Q: What chemical problem does this site pose?

A: The target, a MoaD family protein from Halobacteroidaceae, offers a surface made largely of loops. A binder must accommodate exposed backbone, positive charges and scattered hydrophobic side chains together. All structures and binding changes here are computed, not measured.

Q: The target sequence is: MKVKLLATLRDITDCKEVCLEASNINQVIDELIAEYGSAMENKLLDDKEVRESLTILVNGRNILYLDGLETELKTKDVVTIFPRVAGG

The starting minibinder, of 76 residues, is: DVSFRGMSKKEVLSFVKREEKNIMKLVDKGKFIRALRILNRYMDSVNLWAAEDGVKDIQEITTFLAELYDEVASLQ

The predicted pose of the binder on its target:
Amino acid sequence: MKVKLLATLRDITDCKEVCLEASNINQVIDELIAEYGSAMENKLLDDKEVRESLTILVNGRNILYLDGLETELKTKDVVTIFPRVAGG
Amino acid sequence: DVSFRGMSKKEVLSFVKREEKNIMKLVDKGKFIRALRILNRYMDSVNLWAAEDGVKDIQEITTFLAELYDEVASLQ
Repeated sequence: MKVKLLATLRDITDCKEVCLEASNINQVIDELIAEYGSAMENKLLDDKEVRESLTILVNGRNILYLDGLETELKTKDVVTIFPRVAGG
Repeated sequence: DVSFRGMSKKEVLSFVKREEKNIMKLVDKGKFIRALRILNRYMDSVNLWAAEDGVKDIQEITTFLAELYDEVASLQ
């Protein structure tokens, strides 16, 4: 699937989007950290937990209104991730 | 705080498109954090509206907001 990384996350990847194979959001997070290392981990995780300050969308819908980190993904899905602003 | 309860997709899309000029006025004044916080609130409100009113296929609206957010973030 396509993963769009916006705002300060784009600074780590040097691109707006990447292609991944993942079956849920947890796996997307894991694959991003595996690819981009500790810089990505620091942006996505706080004390080994996915930061509550991240906005994560699947096909434009916030995962808070789906199954959260266990939201299942299909090949055609589009995931968008960006941090909320400033002490968000 | 903005409530979209009872609005159609077309009405919500029109609202967020009209708000772009207000966001860019803040950007022109150097108020990037204020602009980004407003866009965070619009994204939250759109998602809440879609959940409460049972609206499907909101990707056009949320893509518009996300792209504007990214543009503003890149300018600060």

Does the binder mutation S45A help or harm binding?

A: Neither, really, in the prediction. This helix 2 position makes no lasting target contact as serine or alanine. The parent, meaning the best design so far, stays unchanged.

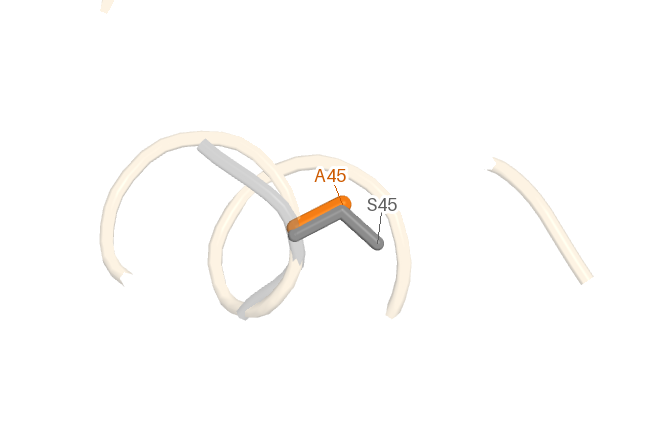
S45A is shown with no target residue near enough to draw; close-ups use gray for old side chains, orange for new and blue for the target. In every panel, a dashed line is a polar contact in that particular model; the text goes by what most predictions agree on, which may be fewer bonds.

Q: Might the A51L, K56Y, D70E mutant bind more poorly?

A: Yes, far poorer binding is expected. In the parent, A51 rests against target Y65, K56 grazes target R61, and D70 engages target L6, A7 and R10. The mutant cannot be placed reliably, so its contacts cannot explain the loss.

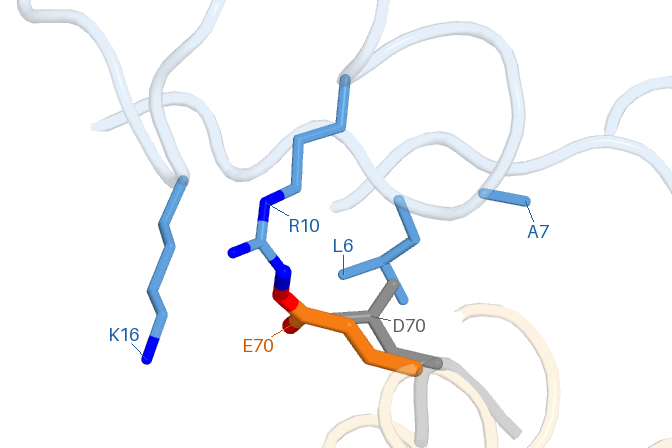
D70E is shown with target L6, A7, R10 and K16.

Q: With M43D, D44G and D70Y, would binding get stronger?

A: No, it is predicted to weaken greatly, again with an uncertain pose. The mutations put a charge where M43 meets target L57 and remove the acids paired with target R84 and R10. Any of these could be costly.

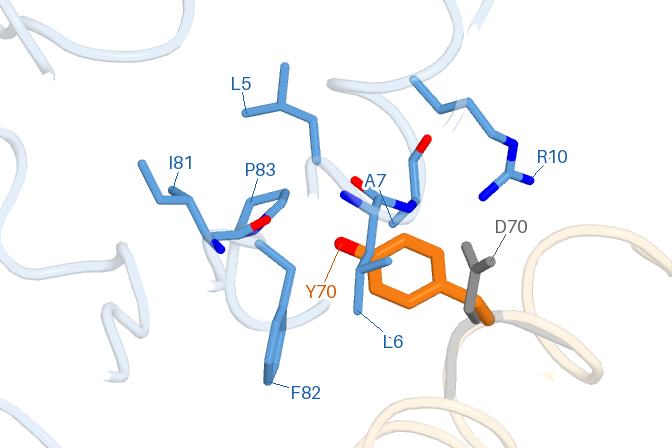
D70Y is overlaid on the parent's pose, with target residues including L6, A7, R10 and F82.

Q: Do L36T and A66I help or harm?

A: They harm predicted binding. Binder position 36 shifts from target V85 to A86, while I66 reaches target L57 and T80, where alanine only brushed L6. Binder I33 and R37 also lose V85, so poorer cover of that valine may outweigh the new packing.

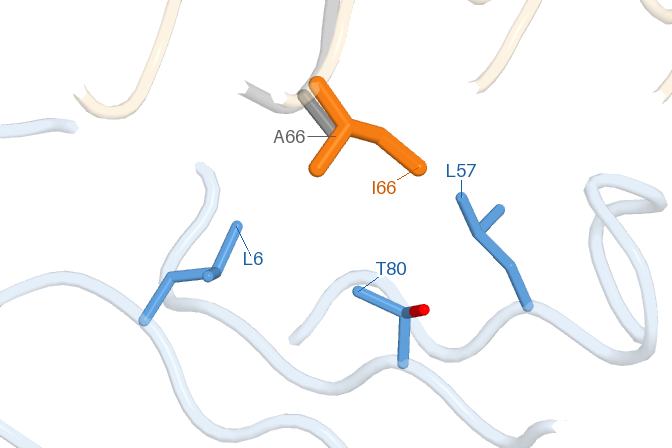
A66I is shown with target L6, L57 and T80.

Q: Should I expect poorer binding from A51V, K56D and T63N?

A: No, the model favors this mutant, which becomes the parent. V51 keeps target Y65 company with a larger hydrophobic group. In the binder's loop, D56 forms a salt bridge to target R61, which lysine only skimmed, and N63 gains a faint contact with target K4. The charge reversal is a plausible cause, but is not isolated.

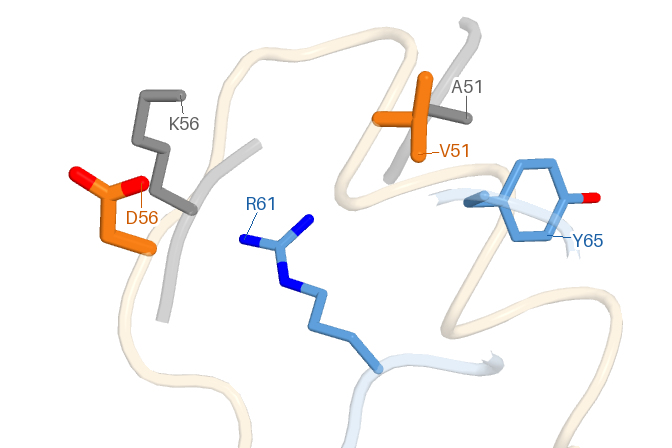
A51V and K56D are shown with target R61 and Y65.

Q: Would adding N40K, Q59T and E67W strengthen binding?

A: No, a large weakening is predicted. K40 gives up asparagine's contacts with target R84 and the V85 backbone, and W67 loses a salt bridge to target K16. T59 still meets target N59. Binder D44 also parts from R84, perhaps because the new lysine disturbs that pair.

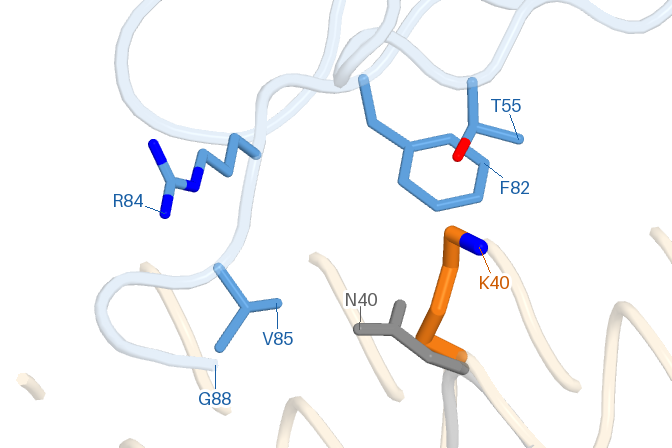
N40K is shown with target T55, F82, R84, V85 and G88.

Q: Tell me plainly whether N47Y helps or harms.

A: It harms, by prediction. N47, on helix 2, hydrogen-bonds to the backbone of target G60 and N62. Tyrosine lies against target L57, N62 and Y65 but makes neither bond, suggesting that a bulky ring cannot replace the amide.

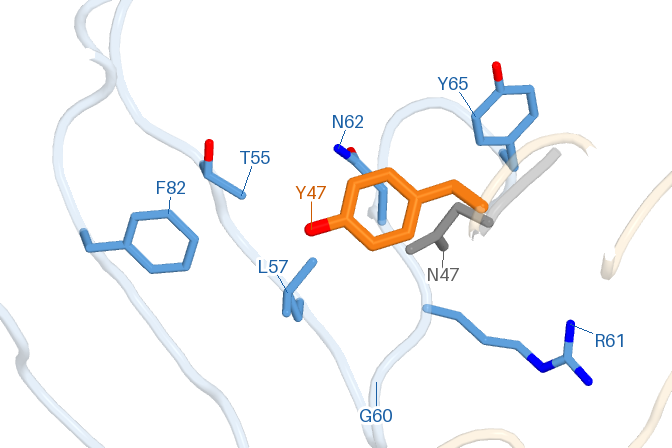
N47Y is shown with target residues including L57, G60, N62 and Y65.

Q: Might A50S with E67A bind more poorly?

A: Yes, that is expected. Serine turns a glancing contact with target R61 into a hydrogen bond, but A67 cannot pair with target K16, and binder Y69 loses its bond to the target V85 backbone. The losses may exceed the gain.

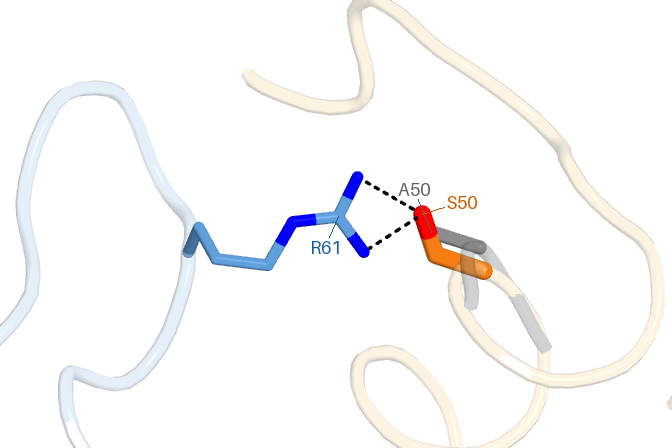
A50S is shown with target R61.

Q: If the binder carried Q59R, would it bind more strongly?

A: Yes, predicted binding strengthens, and R59 is carried forward. At this helix 3 position both side chains lie against target N59, so the contacts do not explain the gain.

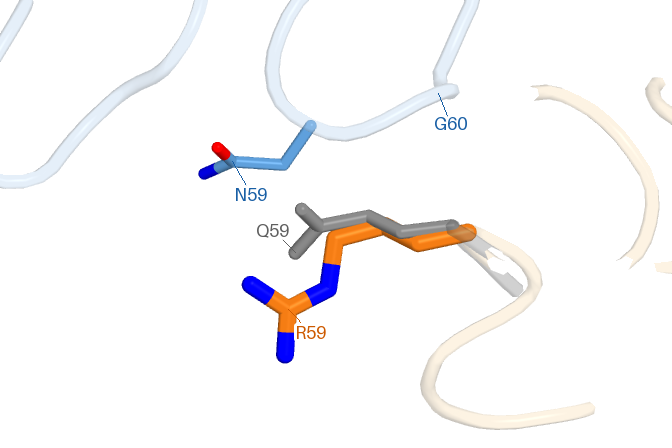
Q59R is shown with target N59 and G60.

Q: Is D70I a help or a harm?

A: A large harm to modelled binding. Aspartate, on helix 3, touches target L6, hydrogen-bonds to the A7 backbone and pairs with R10. Isoleucine keeps only L6, and binder A73 loses target A7. The carboxylate appears to anchor this end of the helix.

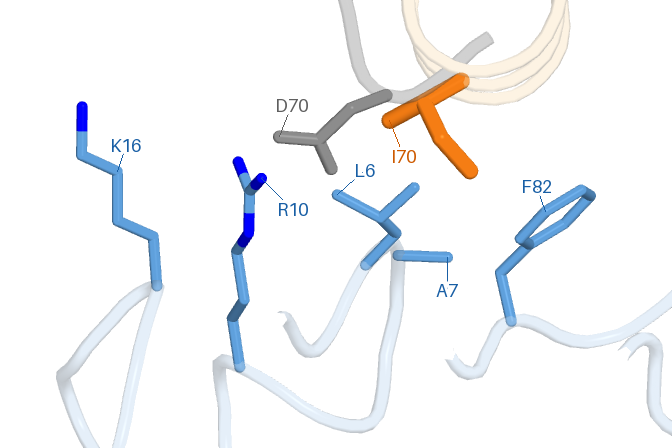
D70I is shown with target L6, A7, R10, K16 and F82.

Q: Might R37Y weaken binding?

A: No, computed binding is similar, and the parent stays. Arginine contacts target V85 and G87 and bonds to the A86 backbone, whereas tyrosine lies along G87 and G88. A flat ring against glycines may compensate for the lost bond.

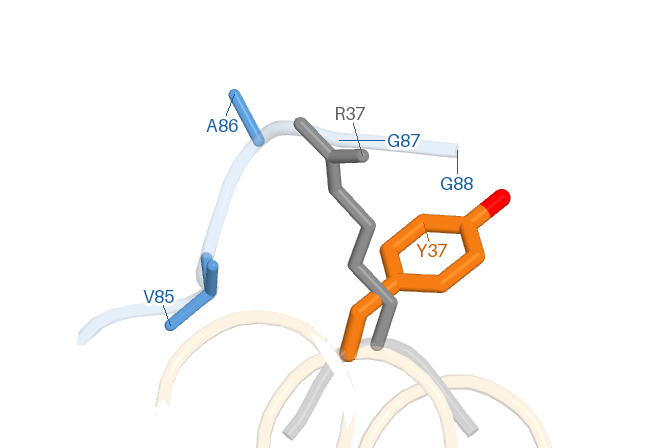
R37Y is shown with target V85, A86, G87 and G88.

Q: Would N47Q, R59Q and N63T make binding stronger?

A: No, it is predicted to stay about the same, so this mutant is set aside. Q47 preserves the bonds to the target G60 and N62 backbone, Q59 still meets target N59, and T63 loses a faint touch on target K4. Since R59Q undoes an earlier gain, opposing effects may be cancelling.

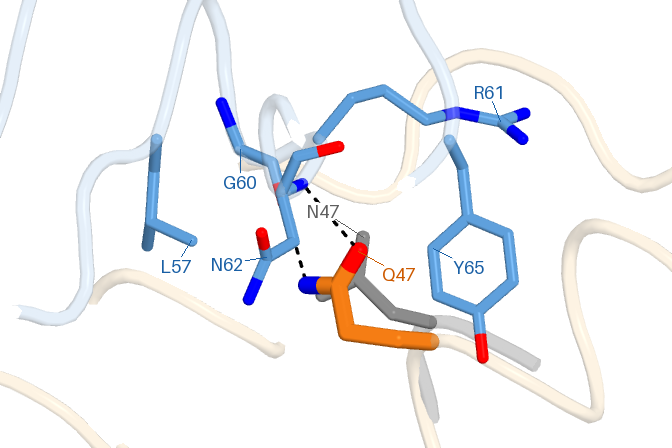
N47Q is shown with target L57, G60, R61, N62 and Y65.

Q: Do D44Q and T62S help or harm?

A: They harm, according to the model. Q44 loses the salt bridge to target R84 and merely grazes Y65. S62 stays against target G60 and gains a bond to its backbone, while binder N47 loses one there. The missing charge is a likely contributor, though neither mutation appears alone.

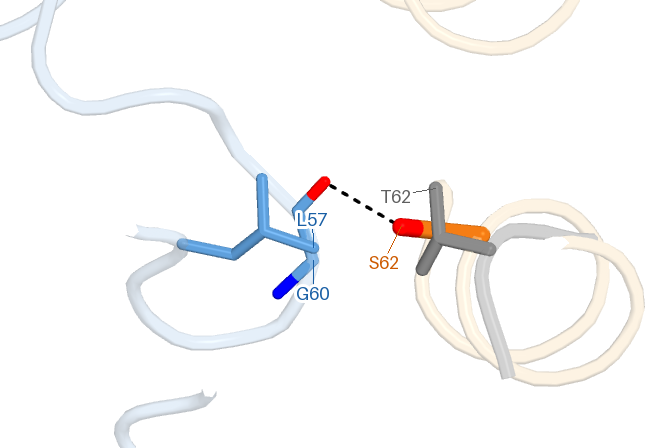
T62S is shown with target L57 and G60.

Q: Is poorer binding likely with L36E and D57N?

A: Yes, poorer binding is predicted. Binder position 36 still touches target V85, and 57 remains at the fringe of target R61. A carboxylate beside valine may be costly to desolvate, and losing an acid near arginine could also matter.

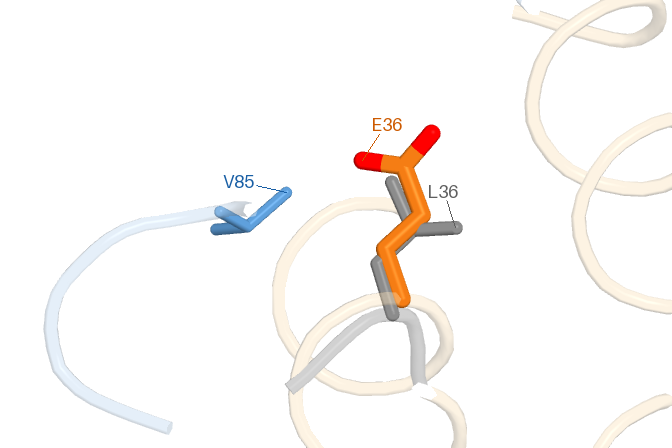
L36E is shown with target V85.

Q: If the binder carried L36M and N47Q, would binding strengthen?

A: Yes, it is expected to, and this becomes the parent. Methionine keeps a hydrophobic contact with target V85, although binder I33 draws away from it. Glutamine retains the bonds to target G60 and N62. Longer, flexible side chains may fit better, but the contacts do not show which mutation matters.

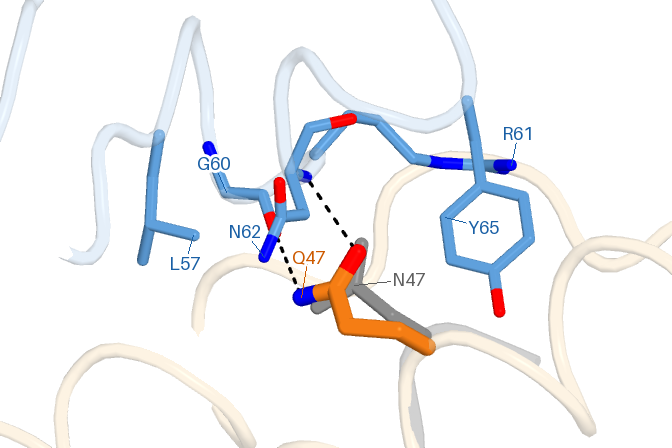
N47Q is shown among target L57, G60, R61, N62 and Y65.

Q: Does I33V with R41A help or harm?

A: Neither, really, as modelled, so the parent stands. Before and after, binder position 33 only brushes target V85 and 41 has no consistent partner, which may explain the tolerance.

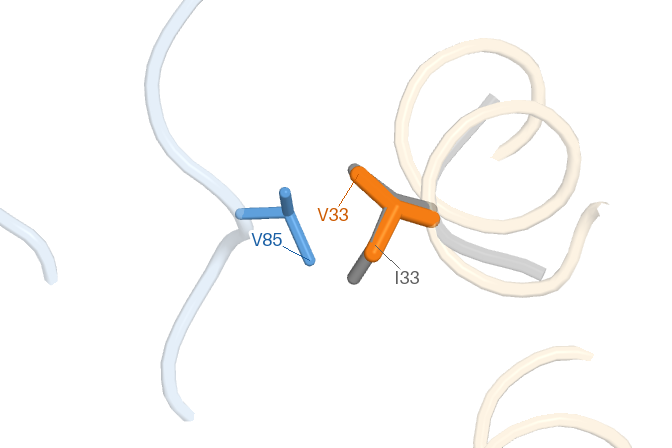
I33V is shown with target V85.

Q: Which design is best overall?

A: The one carrying L36M, N47Q, A51V, K56D, Q59R and T63N. It is predicted to bind far better than the start, with a confidently modelled interface.

Its sequence is: DVSFRGMSKKEVLSFVKREEKNIMKLVDKGKFIRAMRILNRYMDSVQLWAVEDGVDDIREITNFLAELYDEVASLQ

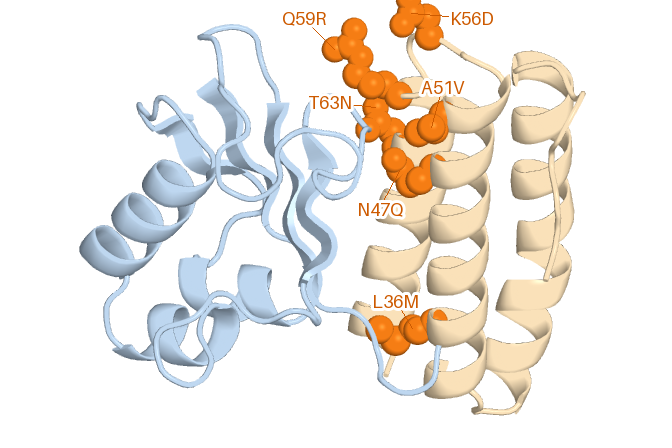
The final complex shows the target in pale blue and the binder in pale orange, with side chains that differ from the start as orange spheres.

Q: What does this target want from a binder?

A: The predictions favor acids facing its arginines: most clearly binder D70 at target R10, and probably D44 at R84. D56 arrives in an improved mutant, but its bridge to target R61 is not among the final contacts.

They also favor hydrogen bonds to the target's loop backbone, from an amide at binder 47 to G60 and N62, from N40 to V85, and from Y69 to P83 and V85. Hydrophobic binder residues M36, M43 and V51 cover target V85, L57 and Y65 respectively. Arginine is preferred to glutamine at binder 59, while 33, 37, 41 and 45 tolerate the mutations tried.

The predictions argue against replacing D70 with a hydrophobic residue or putting tyrosine at 47. Less certainly, because these come in combined mutations, they disfavor polar residues at 36, lysine at 40, and removing the acids at 44 or 67.